The target is a bacterial acyl carrier protein: MSDIASRVKAIIVDKLGVSESEVTSEASFTNDLGADSLDTVELIMEFEKEFDIQIPDDQAENIATVDQAVKYIESSKA

The starting antibody Fv, numbered sequentially along each chain, is: VH: QVQLVQSGAEVKKPGESVKVSCKASGYTSNVYSLHWVRQAPGQGLEWMGWILAYYRLIQYNEKFKGRVTITADKSTSTAYMELSSLRSEDTAVYYCARRYFRLDYWGQGTTVTVSS VL: DIQMTQSPSSLSASVGDRVTITCKASQNIGSRVAWYQQKPGKAPKLLISSPTYLQSGVPSRFSGSGSGTDFTLTISSLQPEDFATYFCQQRKTLPFTFGQGTKVEIK

All structures here are computer models, and the binding outcomes are predicted from them rather than measured.

What does heavy L52I do to a CDR-H2 leucine that rests against target L38? Computed binding goes down sharply. The pose shifts, the isoleucine meets target M45 instead, and heavy Y54 and Y55 lose their hydrogen bonds to target D57. Branching closer to the backbone may change how the loop sits.

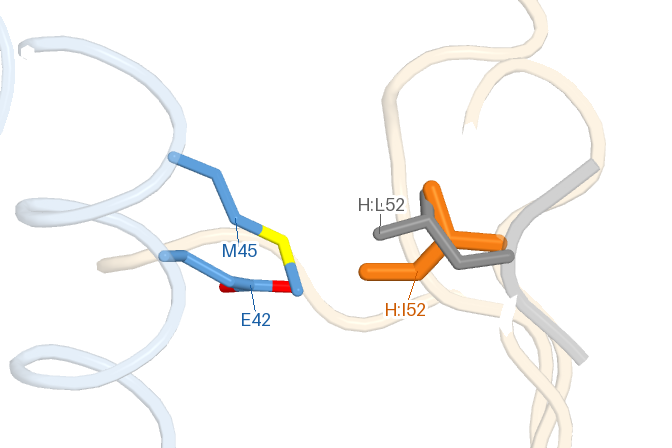
Heavy L52I near target E42 and M45, with the old side chain gray, the new one orange and target residues blue. These views use one predicted model apiece and draw its polar contacts as dashes; the description keeps to bonds found in a majority of the models.

What about heavy A53L next door, where the alanine has no lasting contact with the target? The predicted effect is strongly negative. The leucine makes no steady contact either, but the binder moves and heavy Y54 leaves target D57. The extra bulk probably acts indirectly, by crowding the loop.

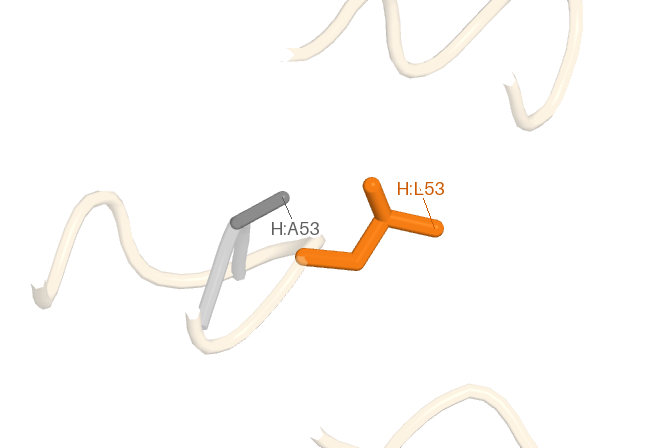
Heavy A53L, with no target residue close enough to draw.

How do light G30F, Y53R and R91S fare together? The glycine grazes target G17, the tyrosine has no steady partner, and the arginine forms a salt bridge with target D39. The result is a predicted gain, and this mutant becomes the parent. In a shifted pose, light F30 lies against target D32 and G34, while light R53 pairs with target D14, despite the like charge of target K15 nearby. Light S91 only brushes target D36 and D39. The new contacts may outweigh the lost bridge, but no single mutation can take the credit.

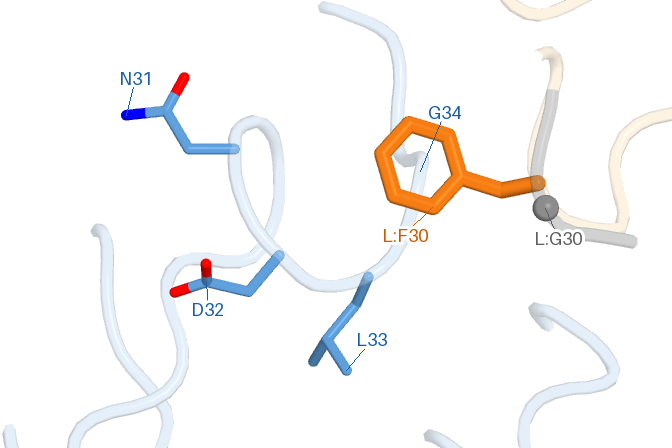
Light G30F beside target N31, D32, L33 and G34.

Does light F96L matter, given that this CDR-L3 ring sits against target D36? Computed binding is about the same, and the parent stays. The leucine loses the contact, while light R32 gains a hydrogen bond to the backbone of target G34. The ring's contact seems modest or easily offset.

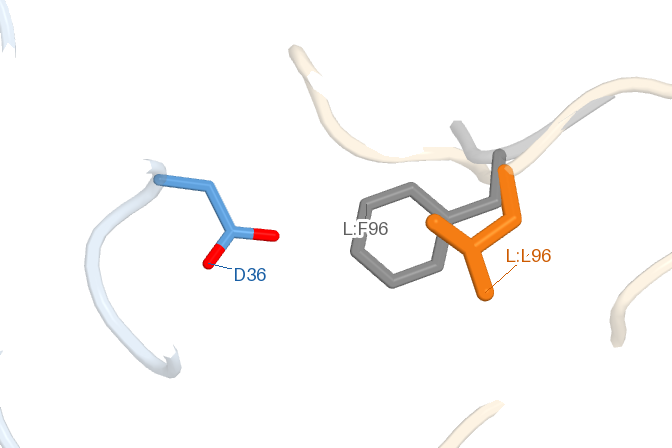
Light F96L near target D36.

What follows from light S31N and K92R, where the serine hydrogen-bonds to the backbone of target L16 and the lysine leans on target G34? The pair is predicted to boost binding, and both are carried forward. Light N31 bonds to the backbone of target L16 and G17, and light R92 to that of target T30, G34 and A35. Amide and guanidinium groups can each donate several hydrogen bonds, which probably suits these exposed loops, though their shares cannot be separated.

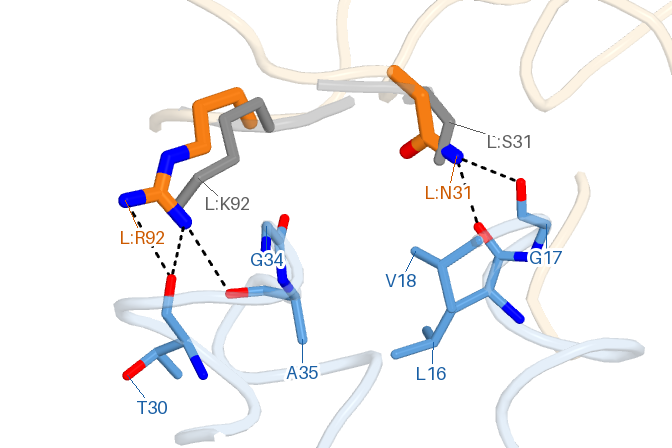
Light K92R and S31N with target L16, G17, T30, G34 and A35.

What happens with light S91D, at a serine that only skims target D36? A large predicted loss follows. The aspartate makes hardly any contact either, and heavy R102 loses its bond to the backbone of target K15. A negative charge so near target D36 is likely to be repelled.

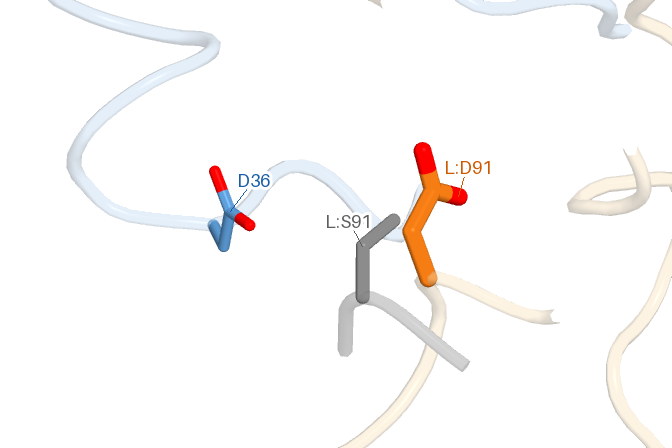
Light S91D near target D36.

How does CDR-H3 respond to heavy R99K with Y100L? The arginine bridges to target D36, D39 and E42 and touches L38. The tyrosine lies along target E42, M45 and E46, hydrogen-bonding to E42 and E46. Computed binding goes down steeply. The lysine keeps the other partners but loses target D36, and the leucine only rests on target E42. Lysine's compact charged tip may not span the acidic cluster, although either mutation could be responsible.

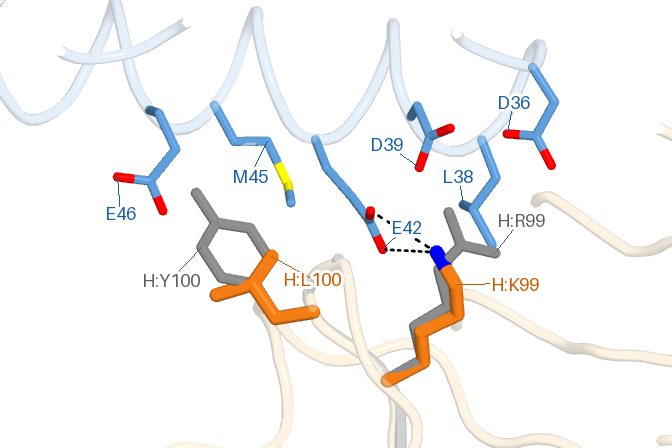
Heavy R99K and Y100L with target D36, D39, E42 and E46.

What of heavy R102S, where the arginine hydrogen-bonds to the backbone of target K15? It is predicted to diminish binding. The serine has no steady contact, and light N31 and R32 also lose their bonds to the backbone of target L16. The long arginine may help hold this whole stretch of target against the antibody.

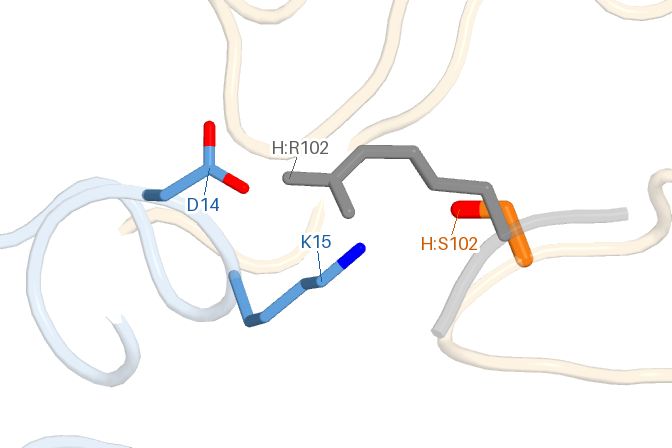
Heavy R102S near target D14 and K15.

What does heavy Y55K make of a tyrosine lying against target M45? Computed binding goes up, and this mutant is the new parent. The lysine keeps that contact and adds a salt bridge to target D57, while heavy Y54 also settles onto the methionine. Lysine probably fits because it offers both a hydrocarbon stem for the methionine and a positive tip for the acid.

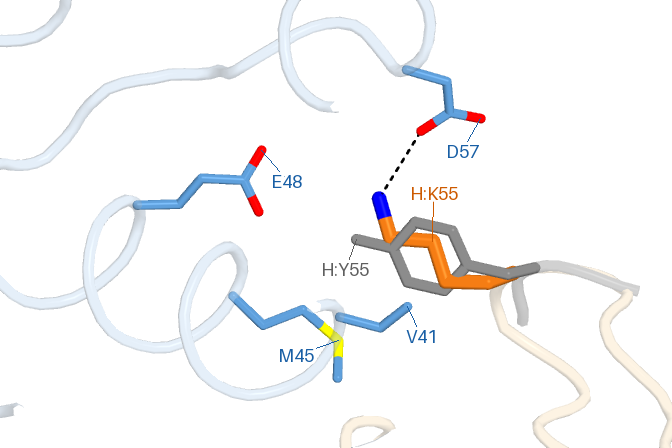
Heavy Y55K with target V41, M45, E48 and D57.

Does heavy S29F register, when this CDR-H1 serine has no steady hold on the target? The predicted effect is negative. The phenylalanine finds no partner either, and heavy K55 slips off target M45. The site's own contacts do not explain the result, so the cause may be indirect.

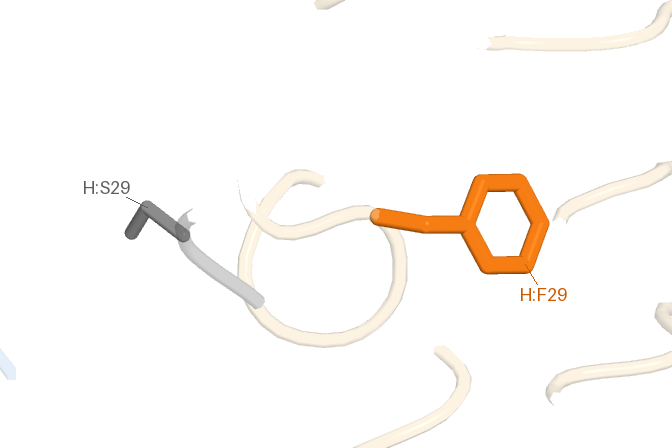
Heavy S29F, with no target residue within drawing range.

What comes of heavy S33P with Y100I? The serine grazes target L38 and E42, and the tyrosine both lies against and hydrogen-bonds to target E42 and E46. The predicted loss is large. Proline now touches target E42, but isoleucine scarcely reaches it and loses the tyrosine's bonds. Either that loss or proline's constraint on the backbone could be the cause.

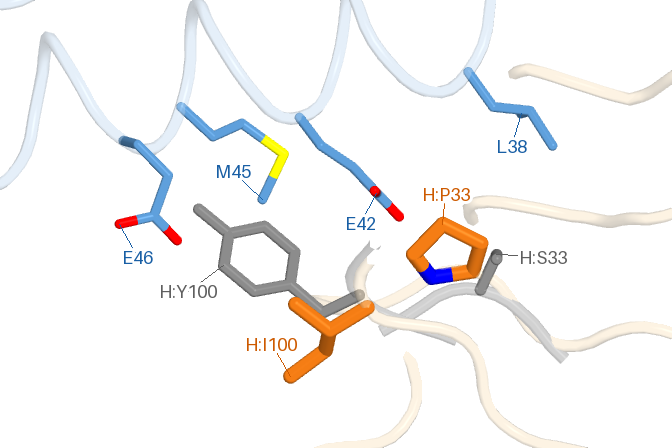
Heavy Y100I and S33P with target L38, E42, M45 and E46.

And heavy R99G with Y100F, at the arginine bridging target D36, D39 and E42 and the tyrosine bonded to target E42 and E46? Computed binding goes far down. The model gives no reliable placement for this mutant, so its contacts cannot be read. Removing the charge and the hydroxyl together plausibly leaves the loop poorly anchored.

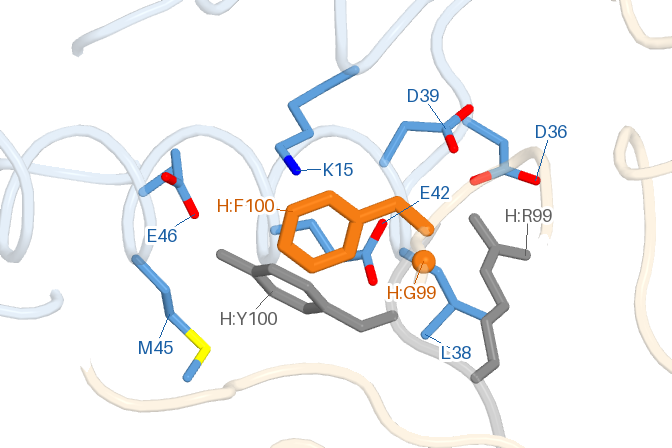
Heavy Y100F and R99G with target D36, D39, E42 and E46.

How do heavy F101L, light R32Y and light F96L combine? Heavy F101 nestles among target K15, L16, E42 and L43. Light R32 bridges to target D39, bonds to the backbone of L16 and touches G34, and light F96 meets target D36. The predicted effect is heavily negative. The pose shifts, leaving heavy L101 on target K15 alone, light Y32 on target D36 and light L96 on target L38. Since light F96L alone changed little, suspicion falls on the other two mutations.

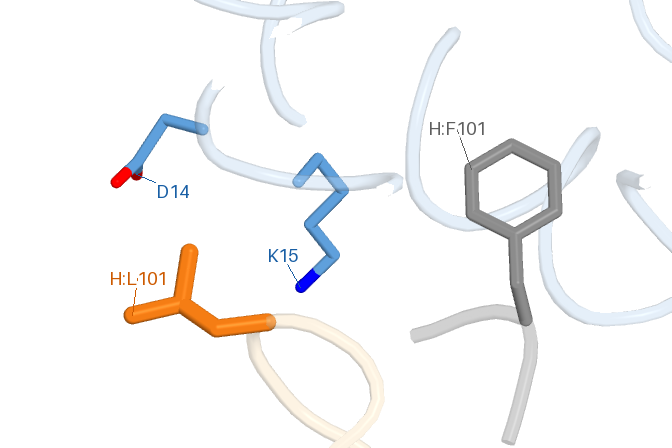
Heavy F101L near target D14 and K15.

What about heavy V31S, heavy R102H and light R32S? The valine touches target M45, heavy R102 bonds to the backbone of target K15, and light R32 engages target L16, G34 and D39. Together they are predicted to diminish binding greatly. The serines barely reach target M45 and G34, the histidine has no steady partner, and heavy Y100 loses backbone bonds to the target. Shorter, less positive side chains probably leave this acidic surface poorly matched.

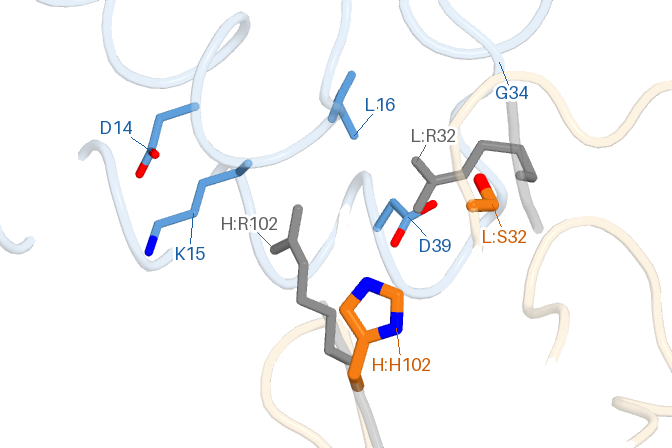
Light R32S and heavy R102H with target K15, L16, G34 and D39.

Where do heavy V31M, heavy R99I and light S91H lead? The old residues respectively touch target M45, bridge to target D36, D39 and E42, and skim target D36. They lead to a large predicted loss. The methionine keeps its contact and the histidine remains marginal, while the isoleucine only grazes target E42. The vanished salt bridges are the likeliest cause, though that mutation is not isolated.

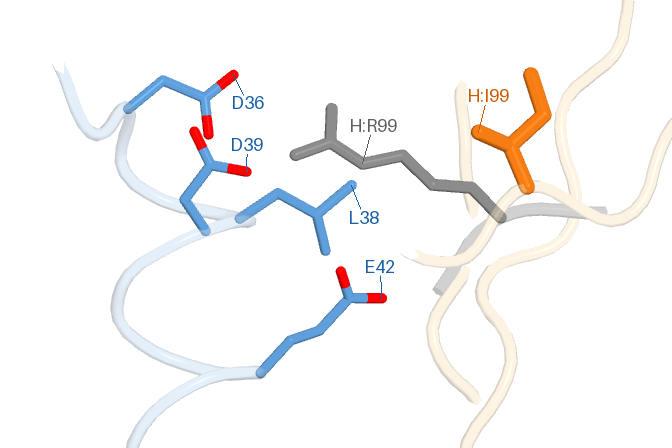
Heavy R99I with target D36, L38, D39 and E42.

What if heavy Y100L, at the tyrosine bonded to target E42 and E46, comes with light F96Y, at the ring on target D36? Computed binding holds roughly level, and the parent is kept. The leucine rests on target E42 without hydrogen bonds, but light Y96 adds one to target D36, and heavy F101 reaches target E46. These changes may cancel, or the heavy tyrosine may matter less than its contacts suggest. This hints that heavy R99K drove the earlier predicted loss when paired with heavy Y100L.

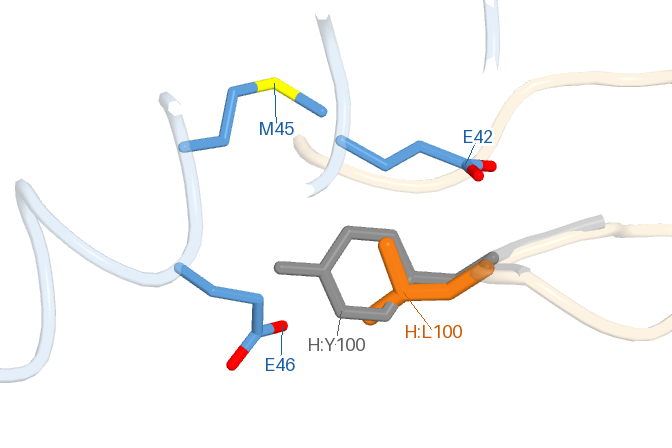
Heavy Y100L with target E42, M45 and E46.

What does light R32M do by itself to the arginine engaging target L16, G34 and D39? The predicted effect is strongly negative. Methionine still touches target G34, but the salt bridge and backbone bond disappear, and heavy Y54 and K55 come off target M45. Length alone seems insufficient here without the charged, hydrogen-bonding tip.

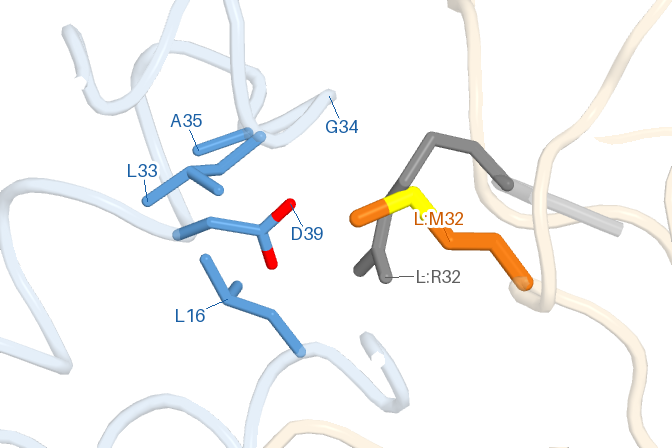
Light R32M with target L16, G34 and D39.

How do heavy Y54K, L57I and Y100N play out, where the old residues touch target M45, V41, and E42 with E46, respectively? Computed binding goes down. The isoleucine holds on to target V41, but the lysine and asparagine hardly reach their partners, and heavy V31 leaves target M45. Losing both rings probably thins the packing along this helix, though the blame cannot be divided.

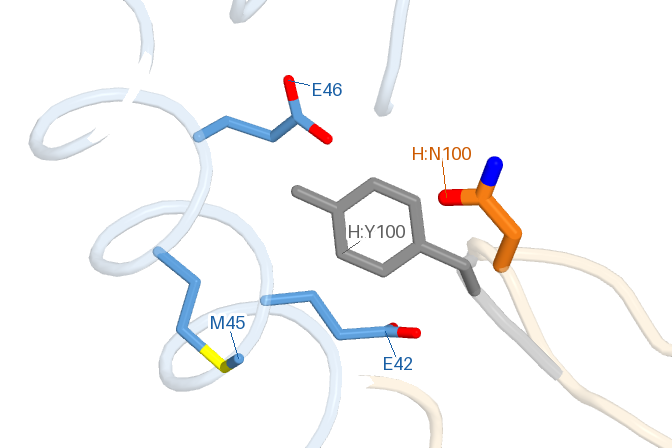
Heavy Y100N with target E42, M45 and E46.

The best design overall carries heavy Y55K and light G30F, S31N, Y53R, R91S and K92R. Its interface is modeled with confidence, and it is predicted to bind far better than the start: VH: QVQLVQSGAEVKKPGESVKVSCKASGYTSNVYSLHWVRQAPGQGLEWMGWILAYKRLIQYNEKFKGRVTITADKSTSTAYMELSSLRSEDTAVYYCARRYFRLDYWGQGTTVTVSS VL: DIQMTQSPSSLSASVGDRVTITCKASQNIFNRVAWYQQKPGKAPKLLISSPTRLQSGVPSRFSGSGSGTDFTLTISSLQPEDFATYFCQQSRTLPFTFGQGTKVEIK

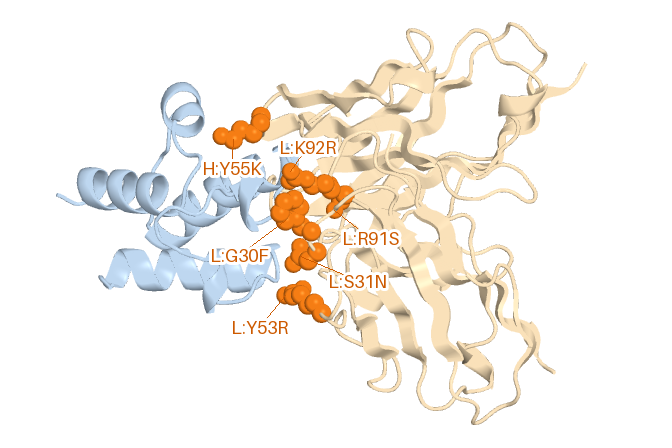
The final complex, with the target pale blue, the binder pale orange and side chains that differ from the start as orange spheres.

So what does this target want? The predictions favor positive side chains that reach its acids: heavy R99 for target D36, D39 and E42, light R32 for target D39, heavy K55 for target D57, and probably light R53 for target D14. They also favor hydrogen-bond donors for exposed target backbone, with heavy R102 at K15, light N31 at L16 and G17, and light R92 at T30, G34 and A35.

Nonpolar packing completes the modeled interface. Heavy F101 sits by target L16 and L43, heavy W50 on target L38, heavy L57 on target V41, heavy V31 and Y54 on target M45, and light F30 on target N31 and G34. Heavy Y100 lies along target E42 and E46, although leucine is tolerated there alongside light F96Y.

The predictions argue against an acid at light 91, against replacing heavy R99, heavy R102 or light R32, against isoleucine at heavy 52, and against added bulk at heavy 29 or 53, even though those two positions make no steady contact with the target.